Q: The target is a GIY-YIG nuclease family protein from Bacteroidota.

Target sequence: MKTKKELKDQYKQMEFPMGVFQVKCTVNEKVLVDNSVDIESKWNRHRMELKFGNHKNKDLQSDWNNYGEDKFVVETLSVLKKSEEENVNYNKELKALQNLIIEERKIENTY

Starting nanobody sequence: DVQLQASGGGSVQAGGSLRLSCVASQNIQSFVILGWYRQVPGSQRERVALIVRGRTQYAGSVEGRFTISRDNAKNSIYLQMNNLKPEDSAVYYCRAFDDKTYWGQGTQVTVSS

A: The structures and the direction of every change in binding are computed predictions, unconfirmed by measurement.

Q: With residues numbered sequentially along each chain, what does R53Q in the binder's CDR2 do?

A: It is predicted to be tolerated, and the starting design remains the running best. Arg53 forms a salt bridge with target Glu93 but also sits near the positive charge of target Lys92. Neutral glutamine rests against both, so losing an attraction and a repulsion together may even out. Nearby, the binder trades hydrogen bonds to the backbone of target Val79 and Lys81 for packing against Leu80 and Lys81.

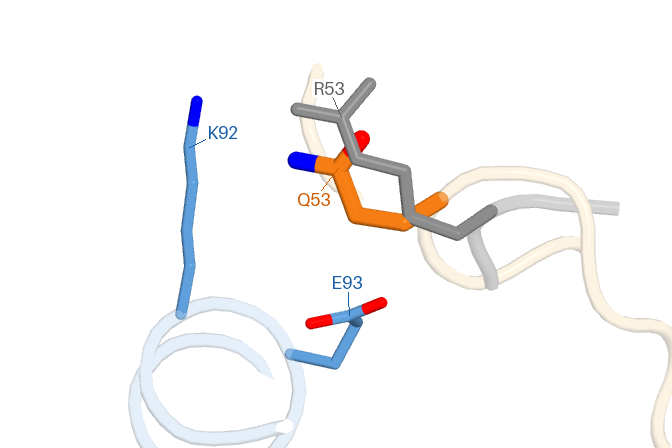
R53Q beside target Lys92 and Glu93, with the old side chain gray, the new one orange and target residues blue. These views use one predicted model apiece and draw its polar contacts as dashes; a bond that most other predictions lack is treated as absent in the text.

Q: What about R95L, in CDR3?

A: This swap is predicted to be advantageous and gives a new running best. Arg95 lies against target Leu100 and forms salt bridges with Glu103 and Glu104. Leucine gives up those bridges and only grazes Leu100, while binder Leu50 now meets that same target leucine. A more hydrophobic setting for Leu100 may be worth more than the charge pairs, which must compete with water.

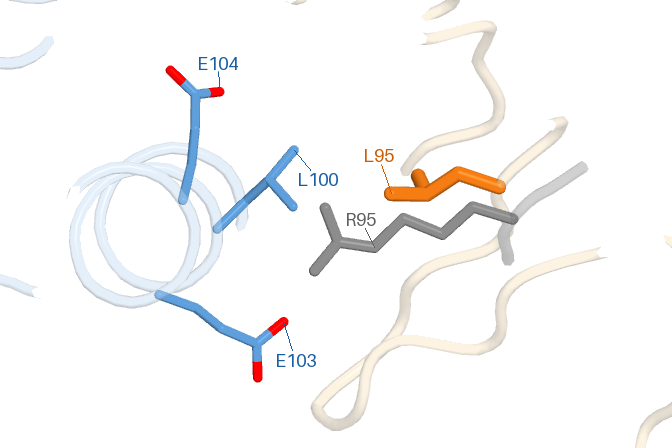
R95L with target Leu100, Glu103 and Glu104.

Q: How does V52A, in CDR2, fare on that background?

A: It is predicted to be severely damaging and is dropped. Val52 sits against target Leu80 and Glu93. The alanine mutant cannot be placed reliably on the target, so its contacts are unknown, but a lone methyl group is plausibly too small to fill the space that valine occupies.

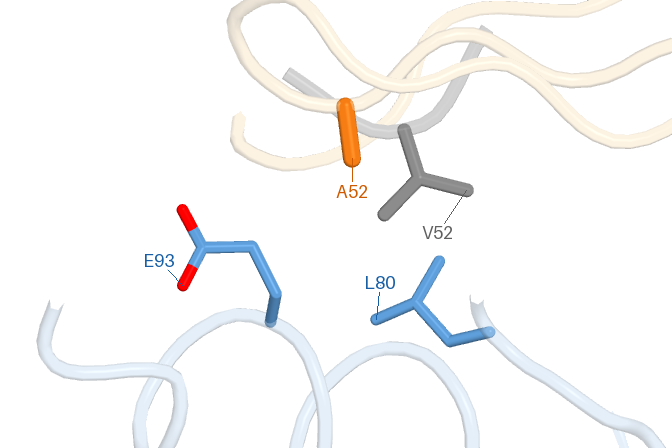
V52A with target Leu80 and Glu93.

Q: What happens with I33V+R55E, spanning CDR1 and CDR2?

A: The pair is predicted to be highly damaging, so the running best stands. Ile33 covers target Ala96, Leu97 and Leu100. Arg55 pairs with target Glu93, touches Tyr90 and hydrogen bonds to the Lys81 backbone. No dependable model of the mutant complex emerges. Thinner hydrophobic packing or a negative charge near Glu93 could be responsible, and this mutant cannot separate them.

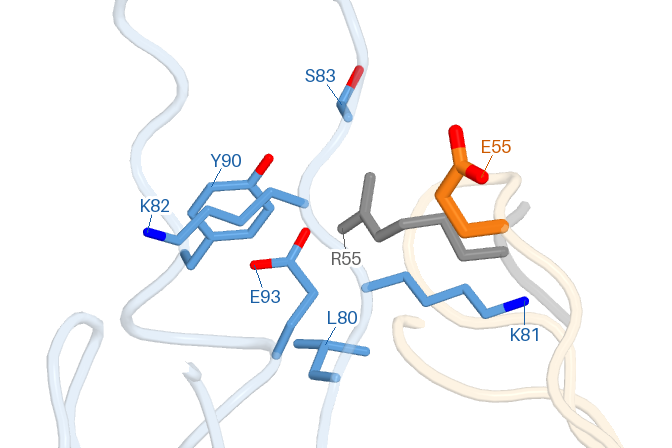
R55E with target Leu80, Lys81, Ser83, Tyr90 and Glu93.

Q: And V52R+F97E, in CDR2 and CDR3?

A: This mutant is predicted to be strongly damaging and is set aside. Arg52 replaces valine's packing against target Leu80 and Glu93 with a salt bridge to Glu93. Where Phe97 lies across target Ala96, Asn99 and Leu100, glutamate keeps Ala96 and hydrogen bonds to Asn99 but leaves Leu100. The binder shifts, picking up contacts elsewhere while its Ile33 loses target Leu97 and its Leu50 loses target Leu100. The new polar contacts seem a poor exchange for hydrophobic ones, though neither swap can be blamed alone.

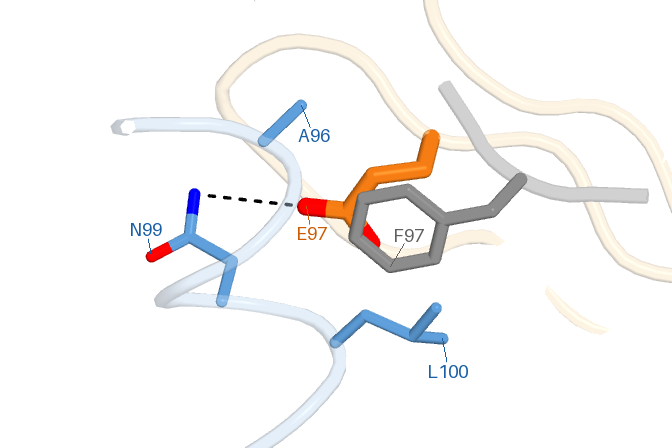
F97E with target Ala96, Asn99 and Leu100.

Q: What does F97L do by itself?

A: Leucine is predicted to be tolerated, though it is not carried forward. It keeps phenylalanine's contacts with target Ala96 and Leu100 and lets go of Asn99. Elsewhere the binder gains contacts with target Glu103 and loses a hydrogen bond to the Val79 backbone. An aromatic ring appears dispensable here.

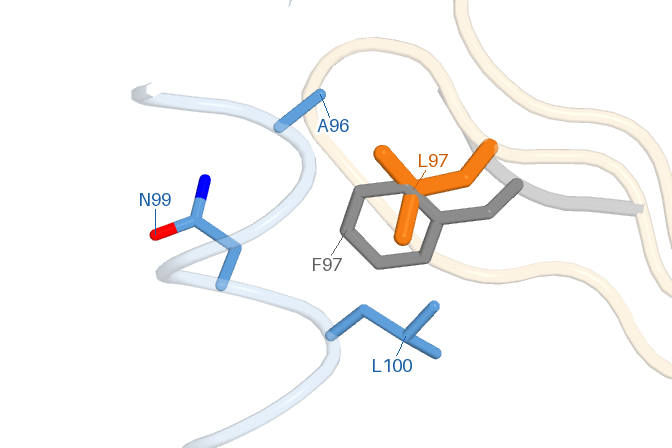
F97L with target Ala96, Asn99 and Leu100.

Q: How about T101S, further along CDR3?

A: The swap is predicted to be advantageous, and it joins R95L in the running best. Threonine and serine both hydrogen bond to target Glu103, so that bond does not explain the gain. Binder Leu95 now settles against target Leu100, and framework Arg47 takes over from binder Gln57 in bonding to target Ser78. Removing threonine's methyl group may let the neighbouring side chains fit the target helix more closely.

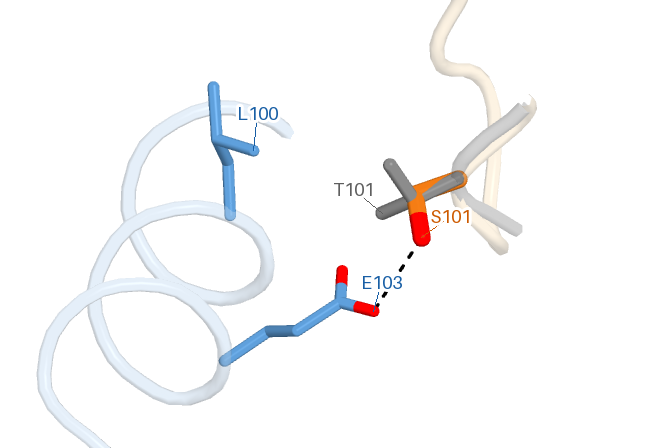
T101S with target Leu100 and Glu103.

Q: What comes of the adjacent CDR2 swaps R53K+G54T?

A: Together they are predicted to be tolerated, leaving the running best unchanged. Lysine touches target Glu93 as arginine does, without the close approach to the like charge of Lys92. Binder position 54 makes no lasting contact as either glycine or threonine, which fits the small overall effect.

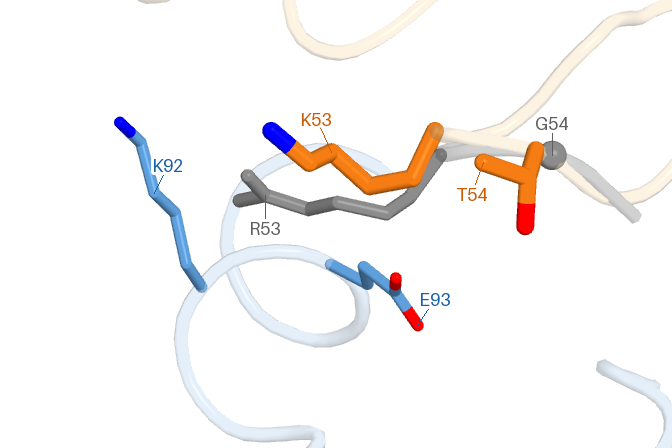
R53K+G54T with target Lys92 and Glu93.

Q: And D98S, in CDR3?

A: It is predicted to be neutral and is not kept. Aspartate and serine each only brush target Ala96, so the negative charge at this peripheral position probably contributes little.

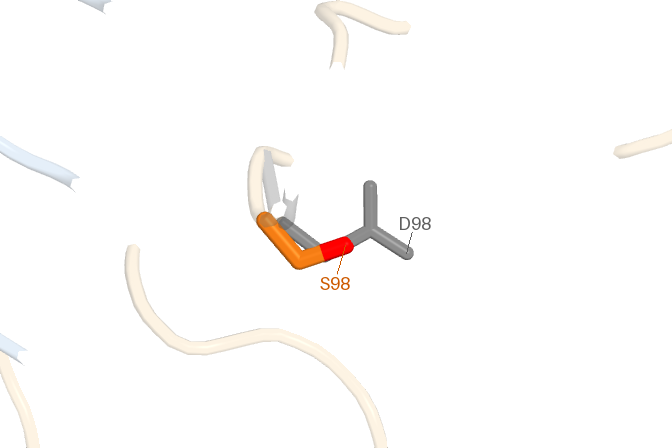
D98S, with no target residue near enough to be drawn.

Q: What if the mutant is R53K+D98S?

A: The combination is predicted to be tolerated, and the running best stays. Lys53 again keeps the contact with target Glu93 while avoiding Lys92, and Ser98 skims target Ala96 just as aspartate does. Easing the repulsion from Lys92 brings no evident benefit in either pairing.

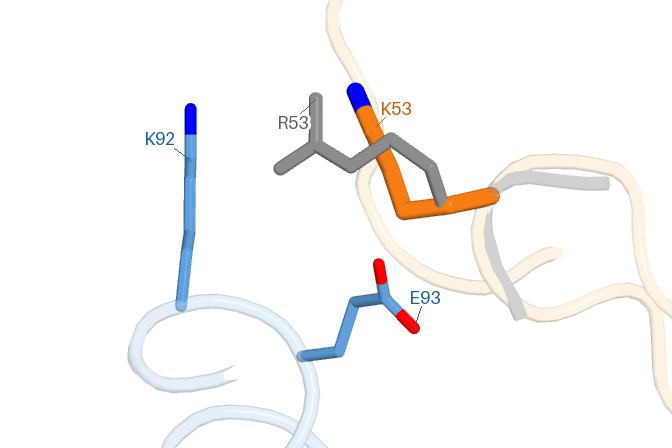
R53K with target Lys92 and Glu93.

Q: How does L50F+S101N, in CDR2 and CDR3, compare?

A: It is predicted to be very damaging, and neither swap is retained. Leu50 rests against target Leu100, whereas phenylalanine makes only a glancing contact with target Leu80. Binder Phe97 also loses Leu100. Asn101 preserves serine's hydrogen bond to target Glu103 and adds packing there. Uncovering Leu100 is a plausible cause, but the share of each swap is unresolved.

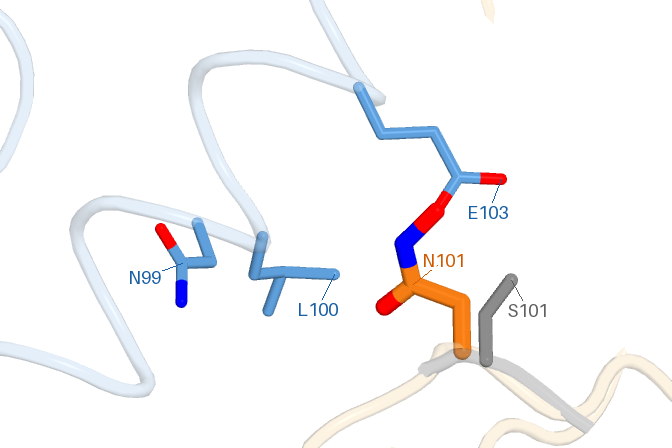
S101N with target Asn99, Leu100 and Glu103.

Q: What does R55E do without I33V?

A: Alone, it is predicted to be tolerated, without displacing the running best. In the current model Arg55 simply leans on target Ser83. Glutamate lies against target Lys81 instead, and binder Arg53 gains contacts with target Val88, Tyr90 and the Asn89 backbone. This casts suspicion on I33V in the earlier pair, but only tentatively, because Arg55 has a salt bridge to lose in that background and none in this one.

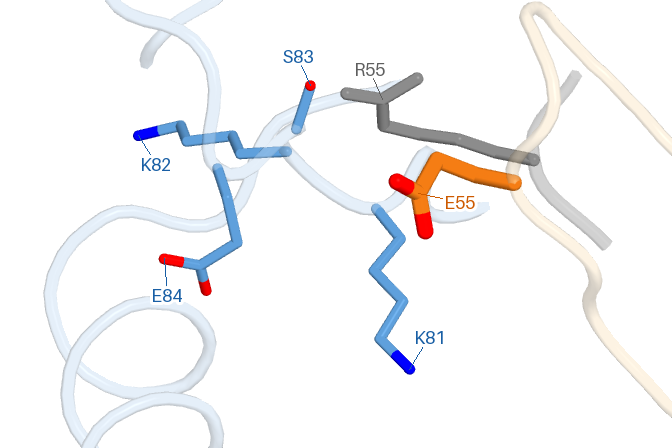
R55E with target Lys81, Lys82, Ser83 and Glu84.

Q: What is the effect of L95F+S101A, both in CDR3?

A: The mutant is predicted to be severely damaging and is discarded. Phenylalanine meets target Leu100 as leucine does, but alanine has no hydroxyl group, so serine's hydrogen bond to target Glu103 gives way to a faint touch. Binder Arg55 also leaves target Ser83. The missing bond is a likely contributor, although the bulkier ring at position 95 could also be at fault.

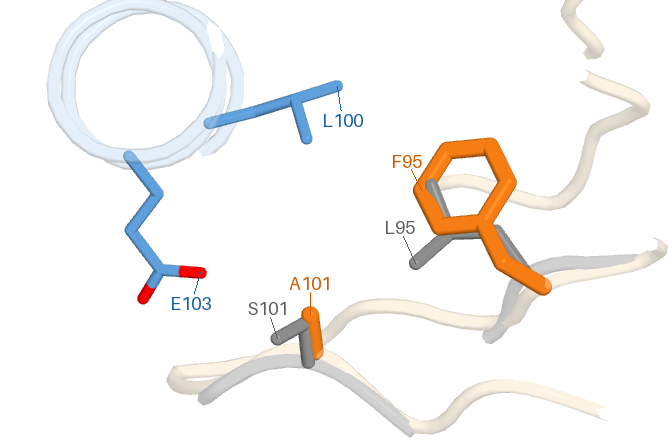
L95F+S101A with target Leu100 and Glu103.

Q: What about R55I+F97H, in CDR2 and CDR3?

A: This pair is predicted to be advantageous, and both swaps enter the running best. Where Arg55 reaches only target Ser83, isoleucine fits against Leu80, Lys81 and Ser83. His97 keeps phenylalanine's packing with target Ala96, Asn99 and Leu100, and its polar ring adds hydrogen bonds to Asn99 and the Ala96 backbone. Either the broader nonpolar contact or the new bonds could account for the gain.

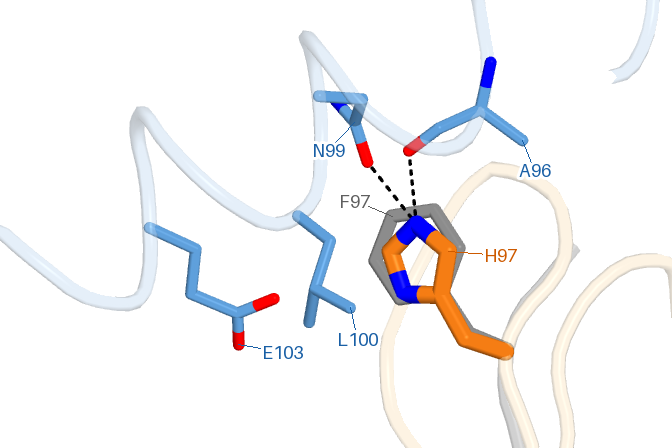
F97H with target Ala96, Asn99, Leu100 and Glu103.

Q: How does R53K behave on its own in this background?

A: Lysine is predicted to be tolerated, and arginine stays. Arg53 now lies against target Val88, forms a salt bridge with Glu93 and hydrogen bonds to the Asn89 backbone. Lysine preserves the first two and exchanges the backbone bond for contact with target Tyr90. Meanwhile binder Gln57 reaches target Lys81 and binder Leu50 slips off target Leu100. The gains and losses appear to balance.

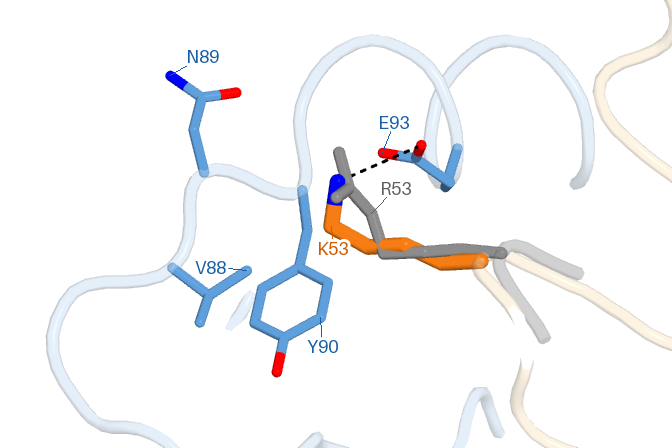
R53K with target Val88, Asn89, Tyr90 and Glu93.

Q: And the CDR3 pair D99Y+S101M?

A: These swaps are predicted to be highly damaging, so the running best holds. Binder Asp99 just grazes target Asn99, and tyrosine finds no stable partner there. Met101 lies against target Leu100 and Glu103 but cannot donate serine's hydrogen bond. The binder moves, its His97 parting from target Asn99 and its Gln57 losing the bond to the target's Val79 backbone. Extra packing seems no substitute for a small hydrogen bond donor at position 101, though the tyrosine may share the blame.

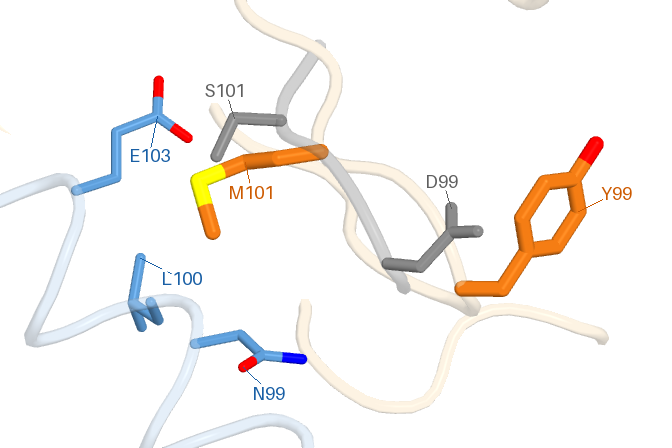
D99Y+S101M with target Asn99, Leu100 and Glu103.

Q: What does G54T do as a single swap?

A: It is predicted to be neutral and is left out. Neither glycine nor threonine engages the target consistently. Binder Gln57 picks up contacts with target Leu80 and Lys81, including a backbone hydrogen bond, yet no advantage follows. This spot in CDR2 apparently has room for a small side chain without needing one.

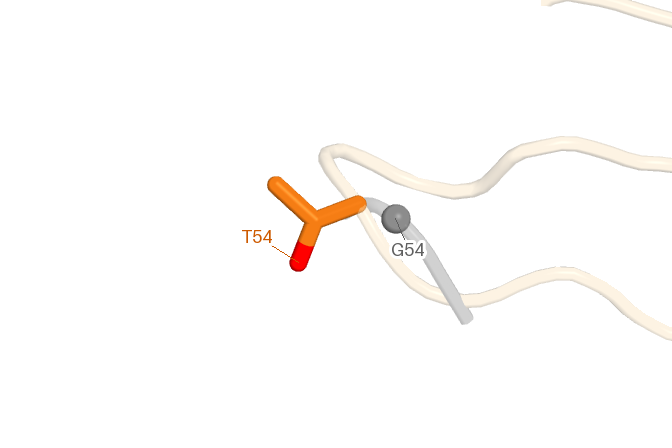
G54T, with no target residue close enough to be shown.

Q: How about V52L?

A: The larger side chain is predicted to be tolerated, though valine is retained. Leucine keeps the packing against target Leu80 and Glu93, while binder Ile55 reaches target Tyr90 and binder Gln57 bonds to target Ser78. Set beside alanine, this suggests that the site needs hydrophobic bulk of about valine's size and gains little from one more carbon.

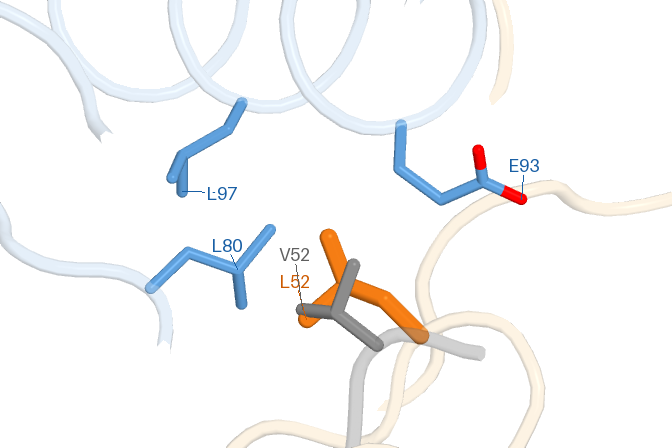
V52L with target Leu80, Glu93 and Leu97.

Q: What happens with R53K+H97F?

A: This mutant is predicted to be tolerated, with no change to the running best. Lys53 again holds the salt bridge to target Glu93 and trades the Asn89 backbone bond for contact with Tyr90. The restored Phe97 covers target Ala96, Asn99 and Leu100 without histidine's hydrogen bonds. Since R53K alone also makes little difference, those bonds look dispensable. That points to R55I as the likelier source of the gain from R55I+F97H, although no mutant tests it alone.

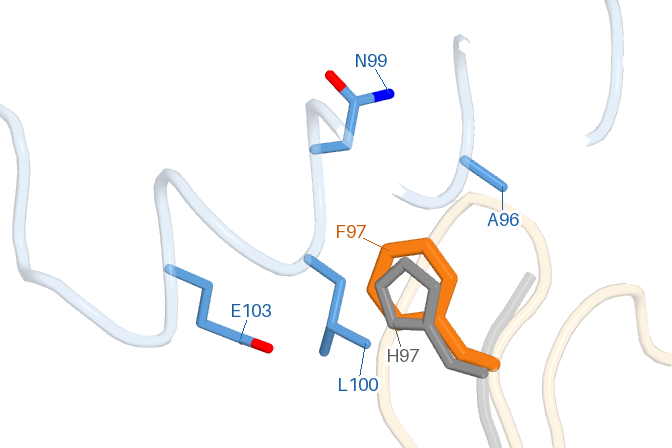
H97F with target Ala96, Asn99, Leu100 and Glu103.

Q: Which design is the best overall?

A: It is R55I+R95L+F97H+T101S, which is predicted to be strongly advantageous over the starting nanobody and has a confidently modelled interface.

Final nanobody sequence: DVQLQASGGGSVQAGGSLRLSCVASQNIQSFVILGWYRQVPGSQRERVALIVRGITQYAGSVEGRFTISRDNAKNSIYLQMNNLKPEDSAVYYCLAHDDKSYWGQGTQVTVSS

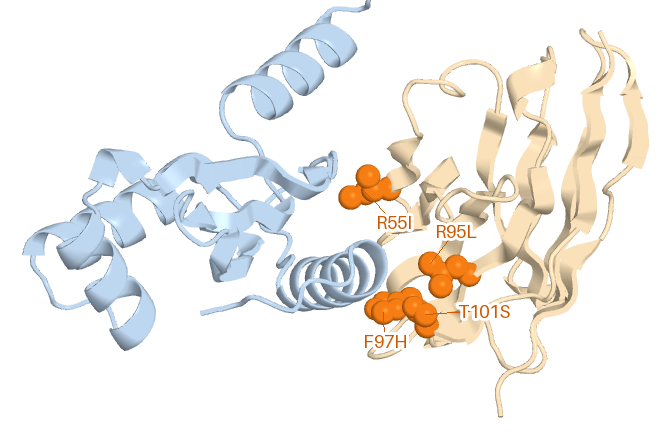
The whole final complex, with the target pale blue, the binder pale orange and the side chains that differ from the start as orange spheres.

Q: What does this target want from a binder?

A: The predictions favor hydrophobic cover for the target helix around Ala96, Leu97 and Leu100, supplied by binder Val32, Ile33, Leu50, Leu95 and His97. At binder position 95, leucine is preferred to arginine despite the lost salt bridges. Position 97 accepts histidine, phenylalanine or leucine, all of which reach target Ala96 and Leu100. Beside target Leu80, the models favor valine or leucine at binder position 52, and probably isoleucine at 55.

Polar contacts surround this core. Binder position 101 does best as serine, a small hydrogen bond donor to target Glu103. Framework Tyr37 and Arg47 engage target Glu104, and binder Gln57 bonds to the target's Val79 backbone, though no swap tests those three. Binder positions 53, 54 and 98 accept the swaps tried there.

The predictions argue most directly against shrinking binder position 52 to alanine. On the less certain evidence of paired swaps, they also discourage charges at 52 and 97, a shorter side chain at 33, phenylalanine at 50 or 95, tyrosine at 99, and either enlarging Ser101 or removing its hydroxyl group.